# Editing a nanobody against a Fibrobacter nitroreductase domain-containing protein

Target sequence, possibly one domain of the protein: MKLKTFLALALACCTFAFATAKPELAKTIKFDAPPKALKTDVMDALQNRKSAQGFTEKVVSYKEIGNILWAANGINRPETGHRTAPSALNKQDVDLYVFTTQAAYKYDPKAHAMNLVVEGDNRALFTERMKTPVIILLVSDVSKFTRGDAESQKMTGAMDAGIVSENISIYCAGAKIDTRVRASMDKTGLQKLLGLNEKQIPMLNHAVGYEK

Starting nanobody sequence: EVQLLESGGGEVQPGGSLRLSCAASGFTIEFNFVSWYRQAPGKQREWVSTILVRDGTEYAESVKGRFTISRDNAKNTLYLQMSSLRAEDTAVYYCAKPRPNNNDLYKRASDMAYWGQGTLVTVKP

Modelled complex:
Amino acid sequence: MKLKTFLALALACCTFAFATAKPELAKTIKFDAPPKALKTDVMDALQNRKSAQGFTEKVVSYKEIGNILWAANGINRPETGHRTAPSALNKQDVDLYVFTTQAAYKYDPKAHAMNLVVEGDNRALFTERMKTPVIILLVSDVSKFTRGDAESQKMTGAMDAGIVSENISIYCAGAKIDTRVRASMDKTGLQKLLGLNEKQIPMLNHAVGYEK
Amino acid sequence: EVQLLESGGGEVQPGGSLRLSCAASGFTIEFNFVSWYRQAPGKQREWVSTILVRDGTEYAESVKGRFTISRDNAKNTLYLQMSSLRAEDTAVYYCAKPRPNNNDLYKRASDMAYWGQGTLVTVKP
């Protein structure tokens, strides 16, 4: 732990000031560019894709998290801003949140980074007992849809979330990372926790980790 | 070490206003839920207000419309602006932080892990 905080901005003289007792979580975690290829081709990933039945406590690295997020709904054509996942009328309605033992973060596709939203371990909102190192939440902002009634827009958001979810499943299979998708979660609790409104709808979540 | 330090209490006439402060250390107020509670003489602590992330706010029905919770992230400080004060608002006011092992029920005193020492607000009868 580094407690030696520099307060040089306050004084021209060298003084030791104790400003903050504990190291803070980074407000932004920047990811490396995704790999250009995996050793596994798409047919192997499809063959091996399965829903994980449980997880060990093996850590999922930030590098692996960044690769999963890009595969899920990253920008793959920077000049136009198009995503790895299609969406209805290219509305790009699906946002990704990452839950760890330390905090919840929101993926920023333009920066290829994730930004701190709330500190603490809030993974209980997805299951009663958590053994999963990482959970990725898929939220559709259905306010981005300009057509249809509320029920139709919710259905469209669910379809877009399903597309993003399957990108996660296939990428993880190819990368030898285990995952399981679920729709069950405390949606109202997640909306309150993350500061979402009623049109930002939690649709799916992915447990991510290693079975062995 | 998490510490919470309230200030700004005092005596006020009915209908008056007062602003309470809670200086926080040991955590970042911007990314945490933080609450105000109060305890009138002879009563249990009751929830008053909570600030959520991204400036979400919630209030007990008895103070809604009269009290405003806010924060200054640069100073790591929580505020409670109280207006239209009534005799029944007389209490020791506390700021509090929920448990680190997260609980989505922040409106109960038993879910708070850390408390300040409190500041007294007296509204004259």

At the site, target strand residues Leu116 to Glu119 lie near a helix carrying Lys192, Leu193 and Leu194. The binder's CDR1 and CDR2 loops touch both, while CDR3 lies near target Asp186 and Lys192. Numbering is sequential along each chain, not an antibody scheme. All structures and binding effects here are computed; none is measured.

Each mutant is made from, and compared with, the baseline: the best design so far.

## CDR1 and CDR2 at the strand and helix

What do L52D and V53I do together in CDR2?

Prediction: The mutant is a much poorer predicted binder, with no reliable placement on the target. In the baseline, binder Leu52 rests against target Lys192, and binder Val53 against target Val118 and Leu194. Aspartate removes nonpolar surface and isoleucine adds bulk; either could disturb that fit.

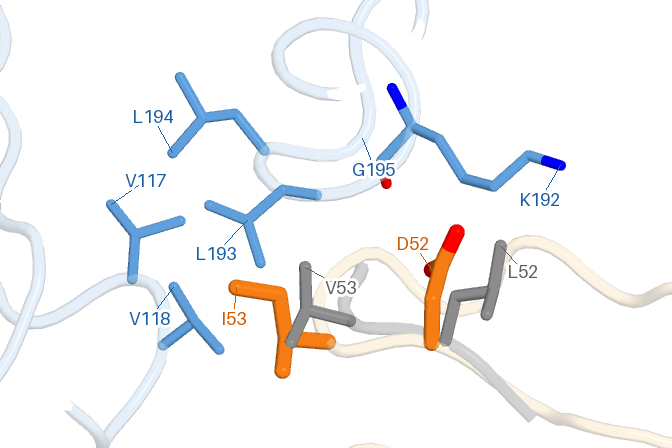
L52D and V53I on the earlier pose near target Val118, Lys192 and Leu194, with old side chains gray, new ones orange and target residues blue. Throughout, dashed lines are the polar contacts of just the one model drawn; the text goes by what most predictions agree on, which may be fewer bonds.

How does F33R in CDR1 fare?

Prediction: Predicted binding is far weaker. Binder Phe33 lies against target Leu193, a nonpolar neighbor that probably suits a ring better than a charge. The mutant's own contacts are uncertain.

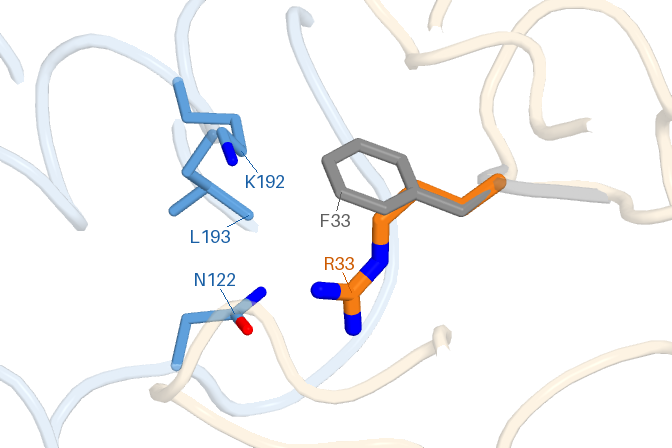
F33R on the earlier pose, beside target Asn122, Lys192 and Leu193.

What about F31Y with F33N?

Prediction: This is a much poorer predicted binder, lacking a dependable pose. Binder Phe31 nestles against target Lys27 and Leu116 through Glu119, with a backbone-to-backbone hydrogen bond to Glu119. Both edits add polarity at largely nonpolar contacts, though their effects cannot be separated.

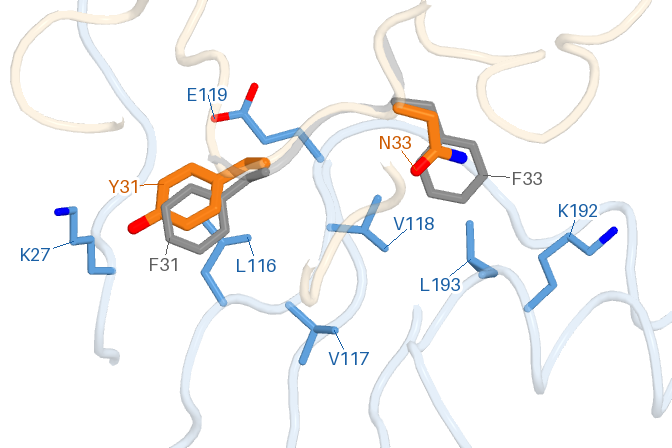
F31Y and F33N on the earlier pose, near target Lys27, Leu116 to Glu119 and Leu193.

What follows from R54I in CDR2?

Prediction: Predicted binding becomes much weaker, and no clear pose emerges. Binder Arg54 only grazes target Leu194, Gly195 and Leu196, so its contacts do not explain the loss.

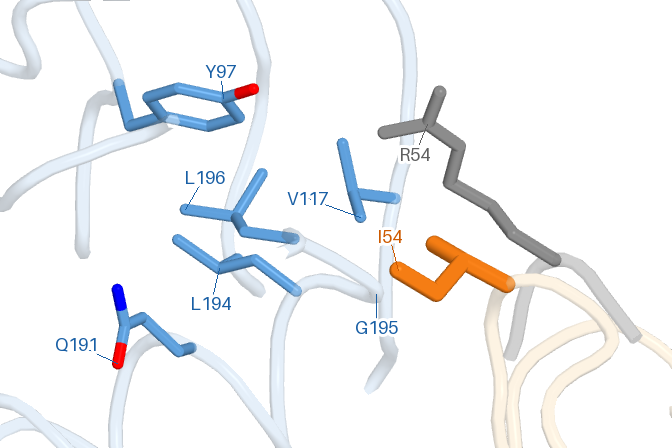
R54I on the earlier pose, near target Tyr97 and Leu194 to Leu196.

And F33I together with R54W?

Prediction: The pair makes a far poorer predicted binder, whose placement is unresolved. Isoleucine replaces the ring on target Leu193, while tryptophan puts rigid bulk where flexible arginine skims the target. Either could be responsible.

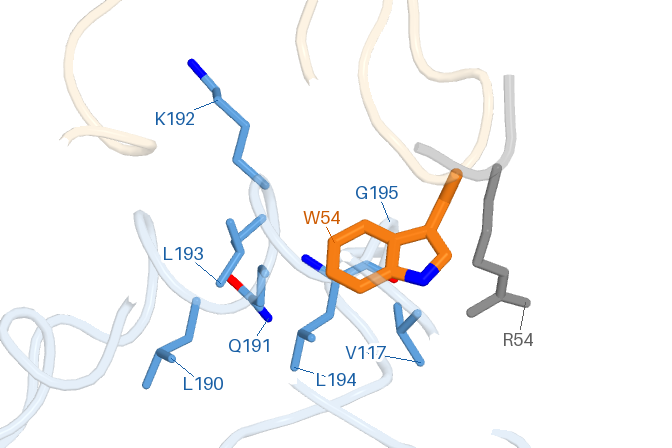
R54W on the earlier pose, beside target Val117 and Leu190 to Gly195.

What happens with L52I in CDR2 and N102S in CDR3?

Prediction: Predicted binding is weaker. Unlike leucine, binder Ile52 merely brushes target Lys192, which also loses its salt bridge to binder Glu58 and its hydrogen bond and packing with binder Tyr106. Binder position 102 has no lasting contact either way, so altered branching at 52 is a plausible but unisolated cause.

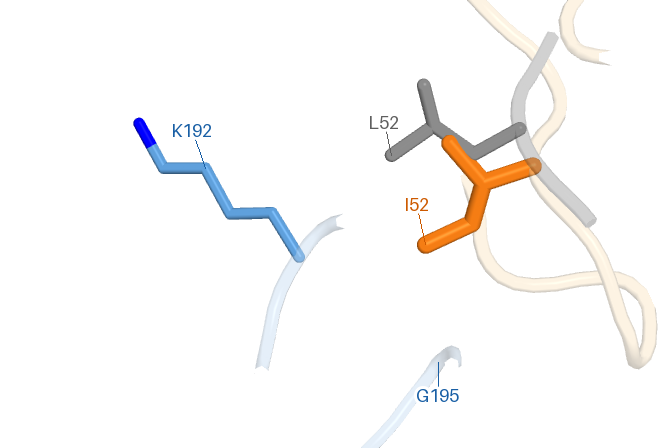
L52I beside target Lys192 and Gly195.

How does CDR1 respond to T28H with F31I?

Prediction: The result is a much poorer predicted binder without a trustworthy pose. Binder Thr28 hardly reaches target Glu24 and Glu119, whereas binder Phe31 covers the strand broadly. Losing that ring may matter more, but the histidine could contribute.

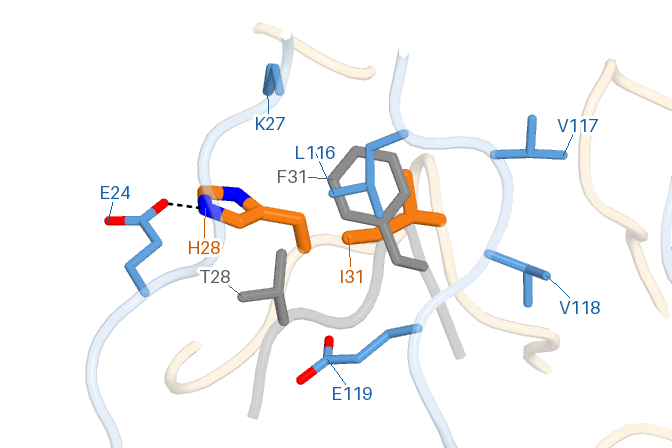
T28H and F31I near target Glu24, Lys27 and Leu116 to Glu119.

What comes of N32P with F33L?

Prediction: Predicted binding is much weaker, and the pose is uncertain. Proline lacks the amide with which binder Asn32 hydrogen-bonds to target Glu119, and it constrains the backbone. Leucine stays nonpolar but may cover target Leu193 less well than a ring.

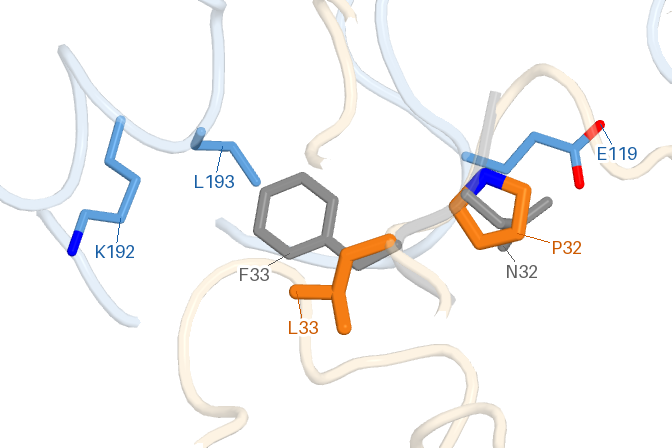
N32P and F33L on the earlier pose, near target Glu119, Lys192 and Leu193.

What does F33H do alone?

Prediction: It gives a far poorer predicted binder that cannot be placed reliably. Histidine keeps a ring, but a smaller, more polar one, suggesting that aromatic character alone is not enough against target Leu193.

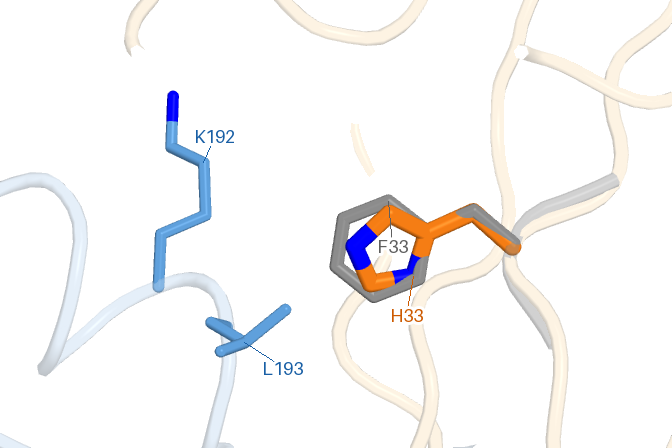
F33H on the earlier pose, beside target Lys192 and Leu193.

## CDR3 and its neighboring loops

How do V53I in CDR2 and N101H in CDR3 fare together?

Prediction: Predicted binding is weaker. Where binder Asn101 scarcely meets target Asp121, histidine lies against Asp121, Asn122 and Ala124 and gains hydrogen bonds to the first two. Binder Ile53, however, keeps target Val118 and loses Leu194. That loss may outweigh the new contacts.

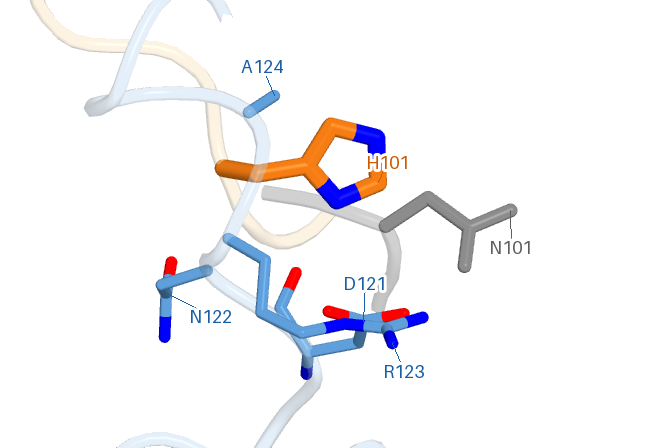
N101H near target Asp121 to Ala124, with the old binder laid onto the new pose.

What is the effect of D104Y in CDR3?

Prediction: The mutant is a better predicted binder and becomes the baseline. Binder Asp104 sits near target Asp186, negative beside negative; tyrosine instead settles against target Leu125 and Leu193. Relieved repulsion and added packing probably both help. Binder Pro100 gains a hydrogen bond to target Asp121, and binder Asn103 gains bonds to target Glu119 and Asn122, although binder Tyr106 loses its bond to target Lys192.

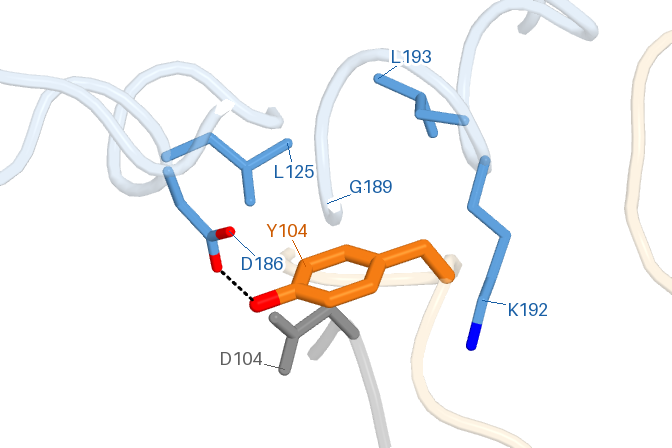
D104Y among target Leu125, Asp186 and Leu193.

With Tyr104 in place, what do N32K and F33I do in CDR1?

Prediction: Predicted binding is far weaker. Binder Lys32 keeps asparagine's packing against target Glu119 and adds a salt bridge to it, but binder Ile33 touches target Val118 instead of Leu193. The charge pair apparently cannot make up for the missing ring, though neither edit is tested alone.

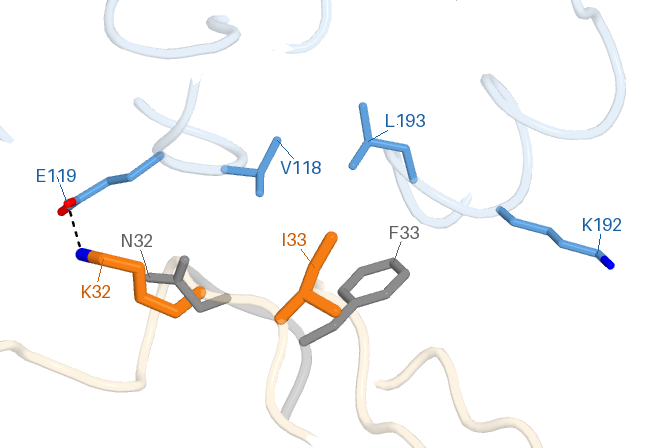
N32K and F33I near target Val118, Glu119 and Leu193.

What about I29L in CDR1 with N103P in CDR3?

Prediction: Predicted binding is much stronger, and both edits join D104Y in the baseline. Binder Asn103 hydrogen-bonds to target Glu119 and Asn122; proline instead fits against target Leu125, Gly189, Lys192 and Leu193. Its nonpolar ring may suit this helical surface while stiffening the loop. Binder position 29 has no steady contact before or after, but could act indirectly.

Elsewhere, binder Arg54 gains contacts with target Tyr97, Val117 and Leu194, while binder Pro100 and Tyr104 let go of target Asp121 and Leu125, respectively.

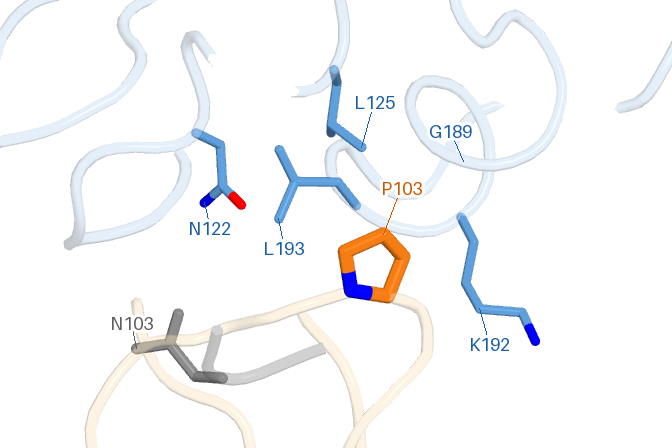
N103P near target Leu125, Gly189, Lys192 and Leu193, with the old binder laid onto the new pose.

## Around the ends of the target helix

How does R54Q in CDR2 compare?

Prediction: Predicted binding is essentially unchanged, and the baseline keeps arginine. Binder Arg54 hydrogen-bonds to target Tyr97 and the Leu194 backbone and leans on Val117, but sits near positively charged target Lys106. Glutamine simply rests on target Gly195. Lost bonds and relieved repulsion may roughly cancel.

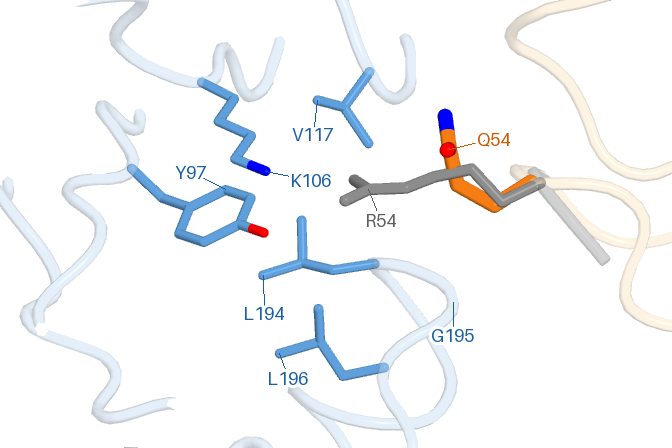
R54Q near target Tyr97, Lys106, Val117, Leu194 and Gly195.

What does Y104V do in CDR3?

Prediction: It makes a much poorer predicted binder. In this baseline, binder Tyr104 lies against target Asp186 and Gly189, hydrogen-bonding to the former and to the latter's backbone. Valine, short and without a hydroxyl, touches target Lys192 and Leu193 instead. Binder Leu52 and Asn101 lose packing too, and gains in CDR1 apparently do not compensate.

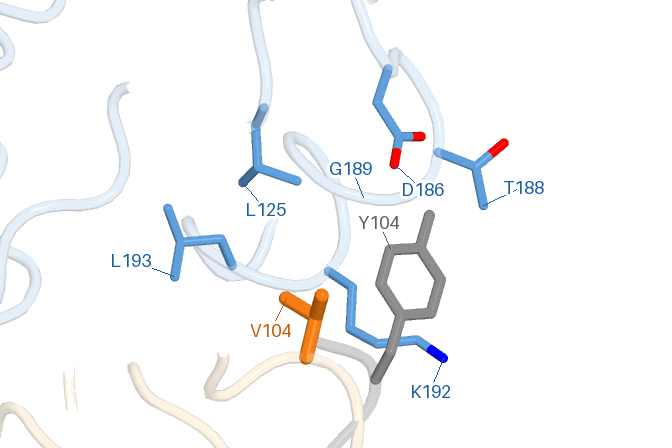
Y104V among target Asp186, Gly189, Lys192 and Leu193.

And V53L in CDR2?

Prediction: Predicted binding is far weaker. Binder Val53 spans target Val118 and Leu194, whereas leucine meets Val117 and Val118. Binder Leu52 also loses target Lys192, and binder Arg54 loses target Tyr97 and Val117, suggesting that the larger side chain displaces this stretch of loop.

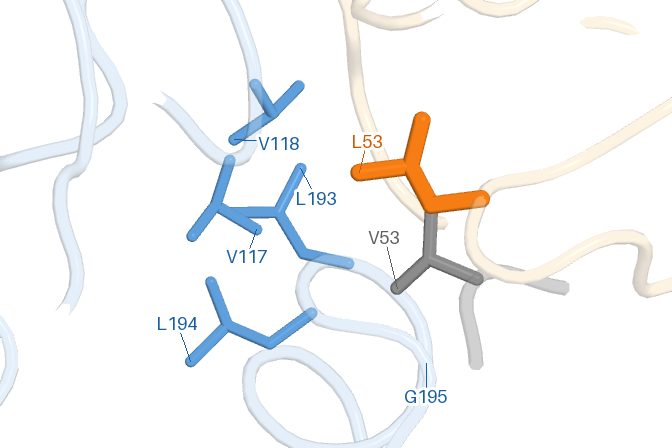
V53L beside target Val117, Val118 and Leu194.

## The whole interface

The best design overall carries I29L, N103P and D104Y. It is a far better predicted binder than the start, with a confidently modelled interface.

Final sequence: EVQLLESGGGEVQPGGSLRLSCAASGFTLEFNFVSWYRQAPGKQREWVSTILVRDGTEYAESVKGRFTISRDNAKNTLYLQMSSLRAEDTAVYYCAKPRPNNPYLYKRASDMAYWGQGTLVTVKP

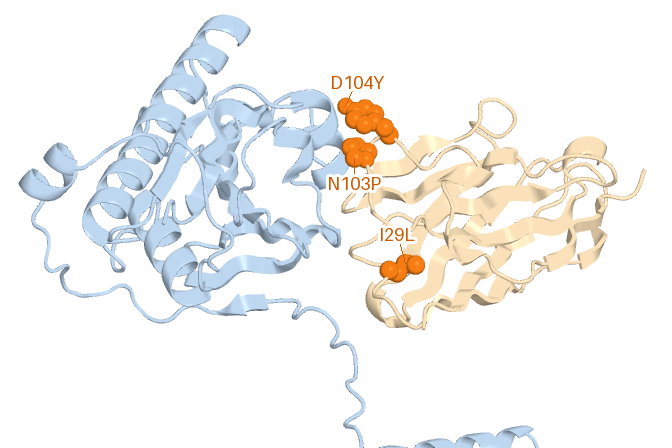
The final complex, with the target pale blue, the binder pale orange and the I29L, N103P and D104Y side chains as orange spheres.

What does this target want from a binder?

The predictions favor closely fitted nonpolar side chains: binder Phe31 on the target strand, Phe33 on target Leu193, Leu52 on target Lys192, and a small Val53 between target Val118 and Leu194. Single edits support the choices at 33 and 53; evidence for 31 and 52 comes from pairs. Binder Glu58 and Tyr106, never edited, give target Lys192 polar partners.

In CDR3, the predictions favor tyrosine at 104, able both to pack and to hydrogen-bond, and proline at 103, tested only alongside Leu29. Binder position 54 accepts long, polar arginine or glutamine.

They argue against replacing binder Phe33, enlarging Val53, or placing isoleucine at 54 and aspartate or valine at 104. They also caution against counting on a new hydrogen bond or salt bridge when packing on target Leu193 or Leu194 is lost.